The target is the C-terminal domain of the chromosomal replication initiator DnaA, from a Desulfobacteraceae bacterium, and the binder is a nanobody.

Target sequence: MERRYQLEAMGYDFNTIVERISRIFKIAVKYILSPGKQPERVTARSVLAYWAVRELGISGTNIGKRLRISQSAVSRAVQRGEQLVSEHRLFLYDTRNA
Starting nanobody sequence: QVQLVESGGGLVQAGGSLRLSCAASGRTSRIGSAGWFRQAPGKERESVAAILLKLGFTHYADSVKGRFTISRDNSKNTVYLQMNSLKPEDTAVYYCAARPQFELDGDGPWDYWGQGTQVTVSS

Predicted complex (target, then binder):
Amino acid sequence: MERRYQLEAMGYDFNTIVERISRIFKIAVKYILSPGKQPERVTARSVLAYWAVRELGISGTNIGKRLRISQSAVSRAVQRGEQLVSEHRLFLYDTRNA
Amino acid sequence: QVQLVESGGGLVQAGGSLRLSCAASGRTSRIGSAGWFRQAPGKERESVAAILLKLGFTHYADSVKGRFTISRDNSKNTVYLQMNSLKPEDTAVYYCAARPQFELDGDGPWDYWGQGTQVTVSS
């Protein structure tokens, strides 16, 4: 079964990963969803782009509209988000038992 | 296992400053975040500040914003709390905490705790 369908069955969608990211970085949802140059916002938005595209299967075009950025910016955010998630071992769900 | 030892507490006049240190030892490579908590007599323990150790991003309780600064020196496995413009209301036992989760939100469980260091601010 494809991973995104497993996550949907567990109740994960765009809104739940935004809330998860808000908790990880202590950034209000509205600041995650709007453009900004602060390193914390850029980092949070990169993780969001990565999880949304690669884990939830949301299209890059859809994410670009939601984050108000270009397709090329989405591609770069996904790449950066992948590195952040791997390096810091971020999980979109609580894995204290992993 | 991780062990945390706080130091730097003491007695200080209102308006003064103190710097707390939290030295970590043991298996520290898996620690994602650290924080400072405090407990005044008759009150519940509250989160004061938190830091993501690798990235250095921070979060503060509203009551200490602008006066306290959390920082870290990853090469020494040490976290600091610089406390400026101290008020009698800051009097408490201060605790260092650490956990594997890479997360600034202070709610939820913290895996490792120090013994605490007393900070007393006189008027």
């Amino acid at each position: 079964m494809e991973r995104r369908y497993q996550l949907e069955a567990m109740g994960y969608d765009f809104n739940t990963i935004v809330e998860r990211i808000s908790r990880i970085f202590k950034i209000a949802v509205k600041y995650i969803l709007s453009p900004g140059k602060q390193p914390e916002r850029v980092t949070a938005r990169s993780v969001l782009a990565y999880w949304a595209v690669r884990e939830l299967g949301i299209s890059g075009t859809n994410i670009g509209k939601r984050l108000r950025i270009s397709q090329s910016a989405v591609s770069r955010a996904v790449q950066r988000g992948e590195q952040l998630v791997s390096e810091h071992r971020l999980f979109l769900y609580d894995t204290r038992n992993a | 296992q991780v062990q945390l030892v706080e130091s730097g507490g003491g007695l200080v006049q209102a308006g003064g400053s103190l710097r707390l240190s939290c030295a970590a030892s043991g298996r520290t490579s898996r620690i994602g975040s650290a924080g400072w908590f405090r407990q005044a007599p008759g009150k519940e323990r509250e989160s004061v500040a938190a830091i993501l150790l690798k990235l250095g991003f921070t979060h503060y309780a509203d009551s200490v914003k602008g006066r306290f600064t959390i920082s870290r020196d990853n090469s020494k496995n040490t976290v600091y709390l610089q406390m400026n413009s101290l008020k009698p209301e800051d009097t408490a036992v201060y605790y260092c905490a650490a956990r594997p989760q890479f997360e600034l939100d202070g709610d939820g469980p913290w895996d490792y705790w120090g013994q605490g260091t007393q900070v007393t601010v006189s008027s």

Every structure and every change in binding described here comes from a computational model scoring predicted interfaces, not from a laboratory measurement.

## Q101→E / G108→R

Entry Q101→E / G108→R — predicted effect: favorable for binding, so both replacements are carried forward. Both positions are in CDR3. Q101 only grazes the target's R96, whereas E101 forms a salt bridge with it. G108 has no steady partner; R108 forms a salt bridge with the target's D94, though it also sits near the like-charged R20. The likely reason is the new pairing of opposite charges, but the two replacements arrive together and neither can be credited alone.

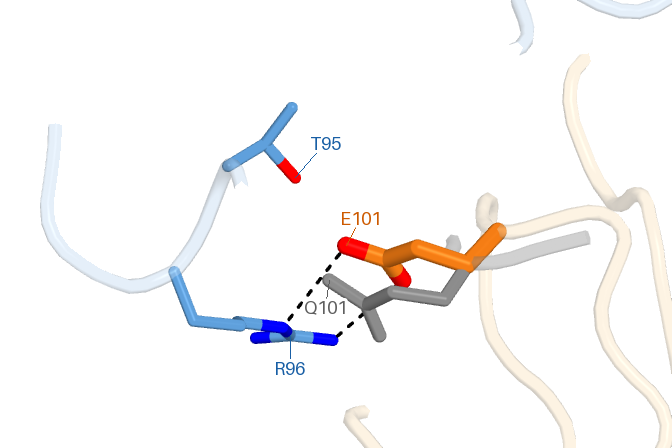
Q101→E in close-up, with the old side chain in gray, the new one in orange and the target's T95 and R96 in blue. Only one of the repeated predictions is pictured each time, with dashes for its possible hydrogen bonds; the text follows the consensus of the predictions, so the two can differ.

## R99→Y

If R99→Y is made, binding to the target is likely to be much poorer, and the parent sequence stays as it is. R99, in CDR3, makes only slight contact with the target's R96. With Y99 the model no longer settles on a reliable placement, so there are no new contacts to compare. The replacement swaps a charged side chain for an aromatic one, but the slight contact lost doesn't explain so large a drop.

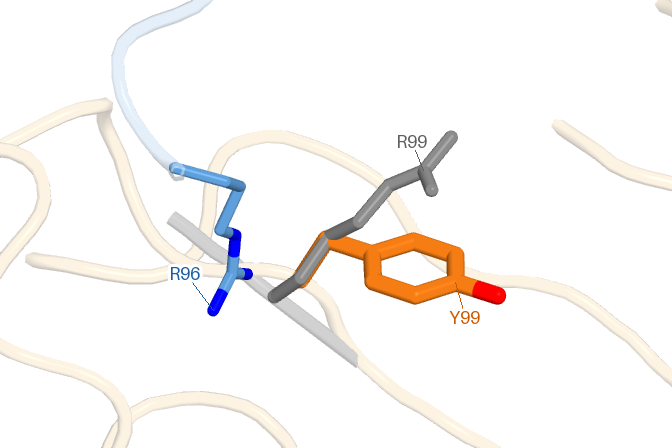
R99→Y laid onto the earlier design's pose, with the target's R96.

## E103→D

As far as binding the target goes, E103→D is predicted to be strongly detrimental, and E103 is kept. This CDR3 residue forms a salt bridge with the target's R20 and rests against I24. D103 carries the same charge on a shorter side chain, and the model finds no dependable pose for it. Reach may therefore matter here as well as charge, though without a trustworthy pose that is only an inference.

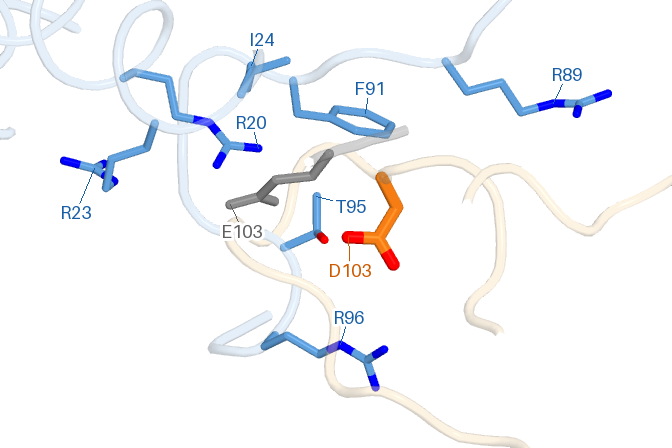
E103→D laid onto the earlier design's pose, with the target's R20, R23, I24, R89, F91, T95 and R96.

## R30→Y

Against the running best, R30→Y likely ties on binding, and the parent sequence keeps R30. In CDR1, R30 lies close to the target's R89, two positive charges side by side. Y30 removes that clash of charge and lies against R89 instead. The exchange looks sensible on paper, yet the model sees no real gain, perhaps because this contact contributes little either way.

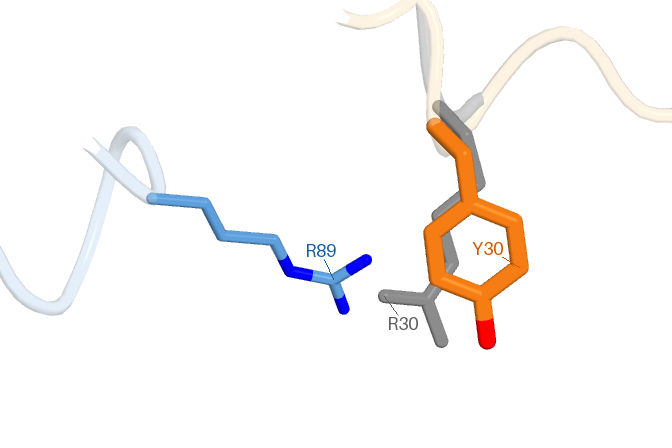
R30→Y in close-up, with the target's R89.

## F102→W

For the F102→W variant, the interface with the target is predicted to bind far worse, so F102 stays. This CDR3 phenylalanine packs against the target's H88 and L90. W102 is also aromatic but bulkier, and the model can't place the mutant reliably. Since aromatic character is retained, the extra size is the likelier problem.

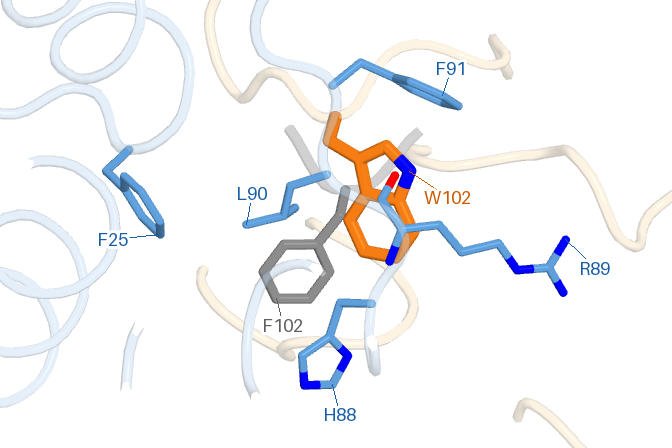
F102→W in close-up, with the target's F25, H88, R89, L90 and F91.

## P109→V

Entry P109→V — predicted effect: strongly unfavorable for binding. The parent sequence keeps P109, a CDR3 residue that sits against the target's R96. V109 is similarly nonpolar but lacks proline's ring, which restrains the backbone. The mutant has no reliable modelled pose, so a looser loop is a possible reason, not one the contacts can confirm.

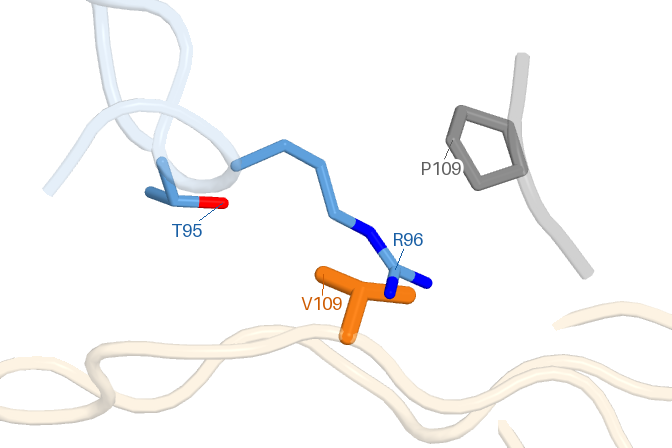
P109→V laid onto the earlier design's pose, with the target's T95 and R96.

## G106→L

If G106→L is made, binding to the target is likely to be better, and L106 joins the parent sequence. Neither the old glycine nor the new leucine, both in CDR3, has a steady contact with the target. The gain can't be read from the interface. Leucine is less flexible than glycine, so it may help the loop hold its shape, but that is an inference.

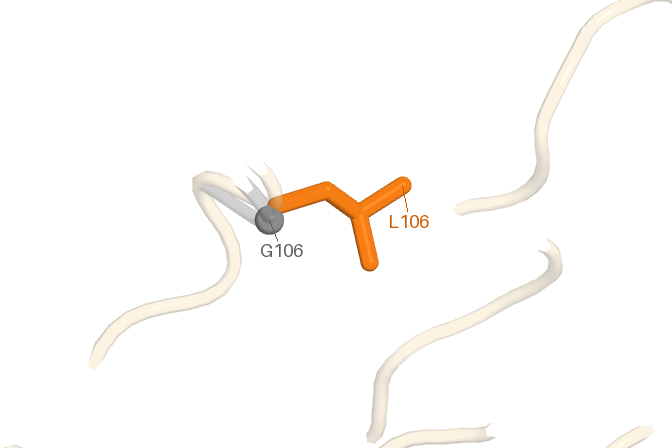
G106→L in close-up, with no target residue close enough to be drawn.

## D111→Q

As far as binding the target goes, D111→Q is predicted to be detrimental, and D111 remains. In CDR3, D111 forms a salt bridge with the target's R96. Q111 is polar but uncharged and finds no steady partner, while nearby P109 loses its contact with the target's A98. Losing the negative charge opposite R96 is the likely cause.

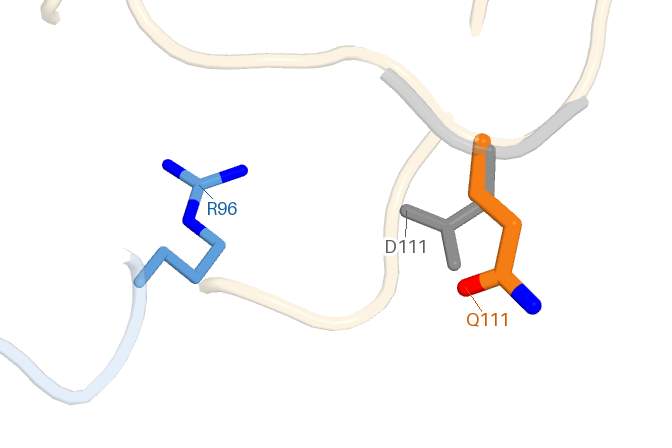
D111→Q in close-up, with the target's R96.

## F102→L / D105→P

Against the running best, F102→L / D105→P likely loses on binding by a wide margin, and neither replacement is kept. L102 still touches the target's H88 and gains a backbone-to-backbone hydrogen bond with R89, but gives up L90. P105 settles against R23, I24 and K26, which D105 only brushes. More contact at position 105 doesn't rescue the mutant. The smaller, non-aromatic side chain at 102 may be to blame, but this pair can't separate the two effects.

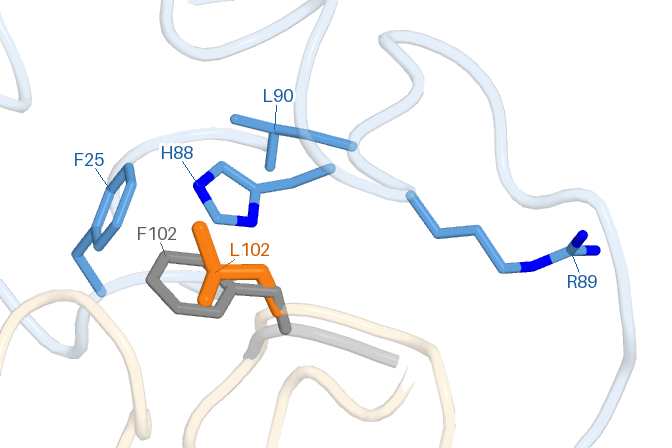
F102→L in close-up, with the target's F25, H88, R89 and L90.

## F102→I

For the F102→I variant, the interface with the target is predicted to bind far worse, and F102 stays again. Here the position is tested alone. I102 keeps the target's L90 but loses H88, and K54 in CDR2 lets go of H88 too. There are gains elsewhere: L55 reaches H88, E101 hydrogen-bonds to T95, and L104 adds a backbone-to-backbone hydrogen bond with R23. They don't make up the loss, which suggests that the aromatic ring at 102 is hard to replace.

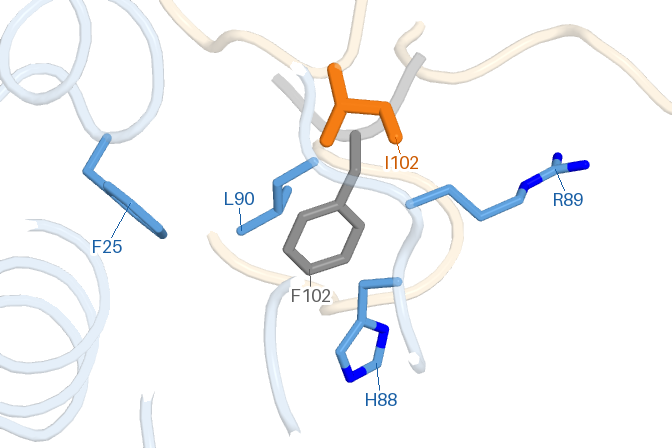
F102→I in close-up, with the target's F25, H88, R89 and L90.

## F102→A / L104→M

Entry F102→A / L104→M — predicted effect: strongly unfavorable for binding, so the parent sequence is unchanged. A102 loses the side-chain packing on the target's H88 and L90, leaving a backbone-to-backbone hydrogen bond with R89. M104 keeps its backbone hydrogen bond with I24 and its contact with F25, but not the one with K26. R30, L55 and E101 pick up new contacts with R89, H88 and F91 respectively. Alanine's small size is a plausible weakness, though the two replacements share the result.

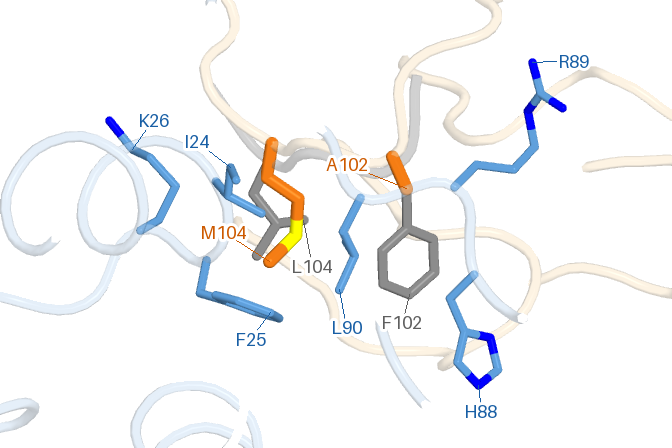
L104→M and F102→A in close-up, with the target's I24, F25, K26, H88, R89 and L90.

## F57→G / L104→F

If F57→G / L104→F is made, binding to the target is likely to be much poorer, and both original residues stay. F57, in CDR2, covers the target's F25, P39, E40 and T43. L104, in CDR3, packs on F25 and K26 and shares a backbone-to-backbone hydrogen bond with I24. The model has no reliable pose for the mutant. Glycine has no side chain to fill F57's place, which may matter, but the part played by F104 is unknown.

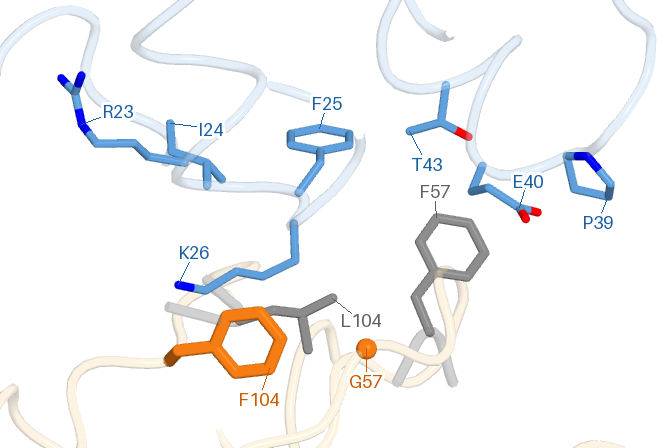
L104→F and F57→G in close-up, with the target's R23, I24, F25, K26, P39, E40 and T43.

## G32→E

As far as binding the target goes, G32→E is predicted to be beneficial, and E32 is carried forward. G32, in CDR1, has no steady contact; E32 packs against the target's H88 and hydrogen-bonds to it. F102 also gains contact with F25. In exchange, E103 loses its salt bridge with R20 and P109 its contact with A98. The new polar partner for H88 probably outweighs those losses.

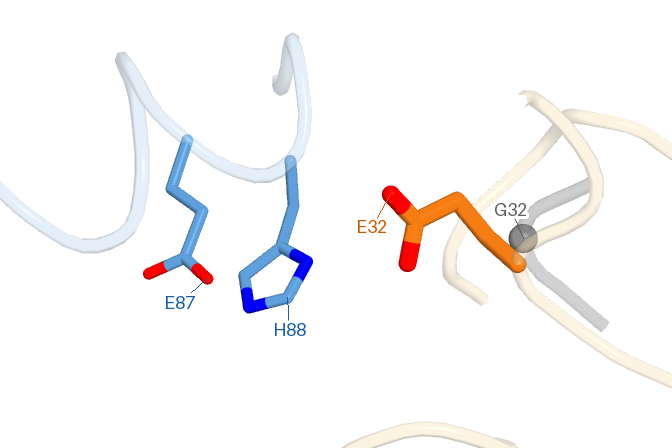
G32→E in close-up, with the target's E87 and H88.

## F57→Q

Against the running best, F57→Q likely loses on binding, and F57 is retained. Of the phenylalanine's four target contacts, F25, P39, E40 and T43, Q57 keeps only E40. A polar side chain is probably a poor substitute for an aromatic one on this partly greasy patch.

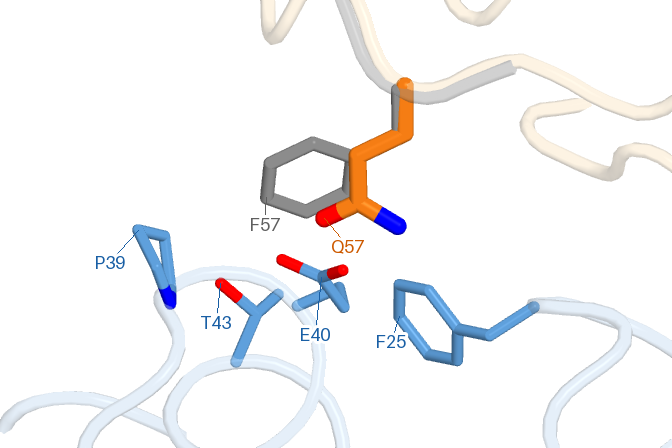
F57→Q in close-up, with the target's F25, P39, E40 and T43.

## K54→L / F102→L

For the K54→L / F102→L variant, the interface with the target is predicted to bind far worse, and the parent sequence stands. K54, in CDR2, packs on the target's H88; F102 now touches I24, F25, H88 and L90. The mutant can't be placed reliably, so its contacts are unknown. Leucine at 102 offers less surface than phenylalanine, a likely handicap, but the effect of L54 can't be separated from it.

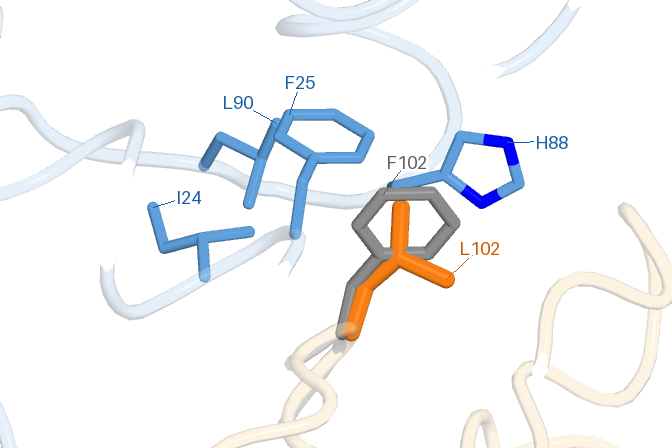
F102→L laid onto the earlier design's pose, with the target's I24, F25, H88 and L90.

## F57→W / E103→I

Entry F57→W / E103→I — predicted effect: strongly unfavorable for binding, and neither replacement is kept. W57 touches the same four target residues as F57, and I103 adds R23 to its contact with I24. E101 pairs with R20, and D105 gains packing and a backbone-to-backbone hydrogen bond with R23. However, E32 loses both its hydrogen bond and its packing on H88. That lost contact may be part of the cost, but the pair doesn't show which replacement is responsible.

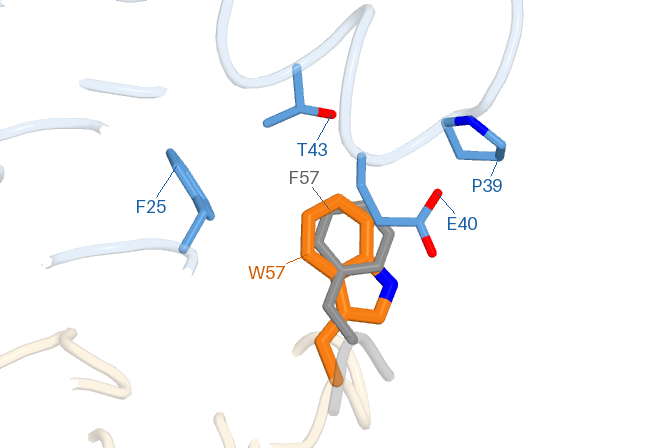
F57→W in close-up, with the target's F25, P39, E40 and T43.

## H59→S / L104→S

If H59→S / L104→S is made, binding to the target is likely to be much poorer, so H59 and L104 both remain. H59, in CDR2, rests on the target's K26, which L104 also touches alongside F25. Both serines are small and polar, and the model finds no dependable pose. Lost packing bulk is a reasonable suspicion, with no way to divide it between the two positions.

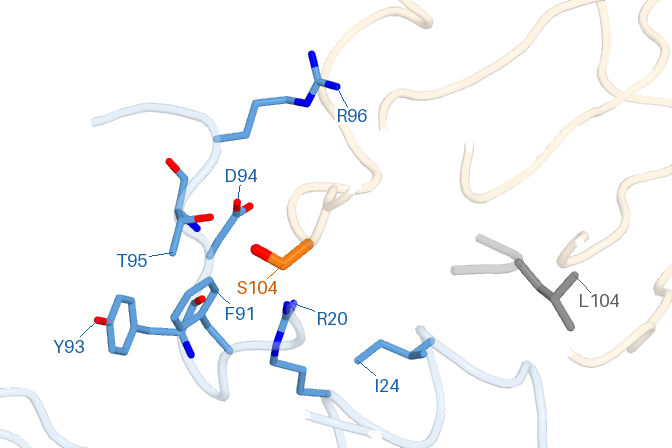
L104→S laid onto the earlier design's pose, with the target's R20, I24, F91, Y93, D94, T95 and R96.

## F57→W

As far as binding the target goes, F57→W is predicted to be strongly detrimental, and F57 stays. Tested alone, W57 still touches the target's F25, P39, E40 and T43, and E103 even regains its salt bridge with R20. The listed contacts therefore don't explain the drop. Tryptophan's extra bulk may fit badly here.

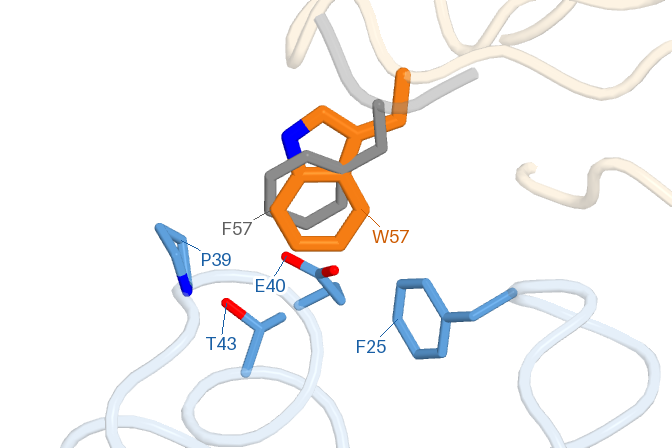
F57→W in close-up, with the target's F25, P39, E40 and T43.

## L104→D

Against the running best, L104→D likely loses on binding by a wide margin, and L104 is kept. The leucine packs on the target's F25 and K26 and shares a backbone-to-backbone hydrogen bond with I24. D104 has no reliable modelled pose. Placing a charged side chain where a greasy one met F25 is the probable fault, even with K26 nearby.

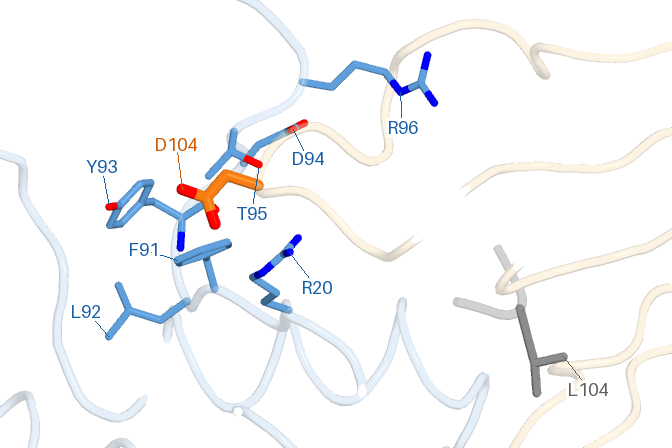
L104→D laid onto the earlier design's pose, with the target's R20, F91, L92, Y93, D94, T95 and R96.

## The best design

The best design is the G32→E mutant, which also carries Q101→E, G108→R and G106→L. It is predicted to bind far better than the starting nanobody.

Final nanobody sequence: QVQLVESGGGLVQAGGSLRLSCAASGRTSRIESAGWFRQAPGKERESVAAILLKLGFTHYADSVKGRFTISRDNSKNTVYLQMNSLKPEDTAVYYCAARPEFELDLDRPWDYWGQGTQVTVSS

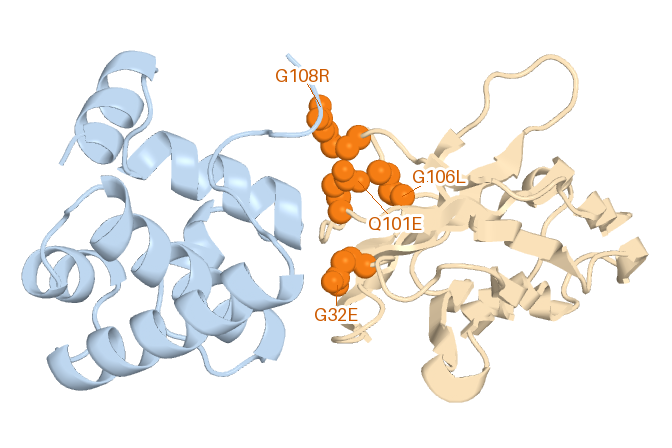
The whole final complex, with the target in pale blue, the binder in pale orange and the side chains that differ from the start as orange spheres.

## What this target wants from a binder

The predictions favor a greasy center. Position 102 wants phenylalanine: tryptophan and isoleucine each lose heavily alone, and leucine and alanine fail in pairs. Position 57 also wants phenylalanine, since glutamine loses contacts and tryptophan loses binding despite keeping them. Position 104 favors leucine; aspartate is costly there, while methionine, phenylalanine and serine were tried only alongside other replacements.

Around that center, the predictions favor charges that complement the target. D111 pairs with the target's R96, and removing its charge hurts. E101 also pairs with R96, and R108 with D94, though those two gains came together. At position 32, glutamate gives H88 a polar partner.

Some positions call for caution. E103, R99 and P109 each tolerate their one single replacement badly, for reasons the contacts leave unclear; E103's salt bridge with R20 can't be the whole story, because the best design lacks it. L106 helps without touching the target, and position 30 accepts arginine or tyrosine equally. K54 and H59 were changed only in pairs, so their own importance remains open.

The things to avoid are extra bulk at 57 or 102, a charge at 104, and the loss of negative charge opposite R96.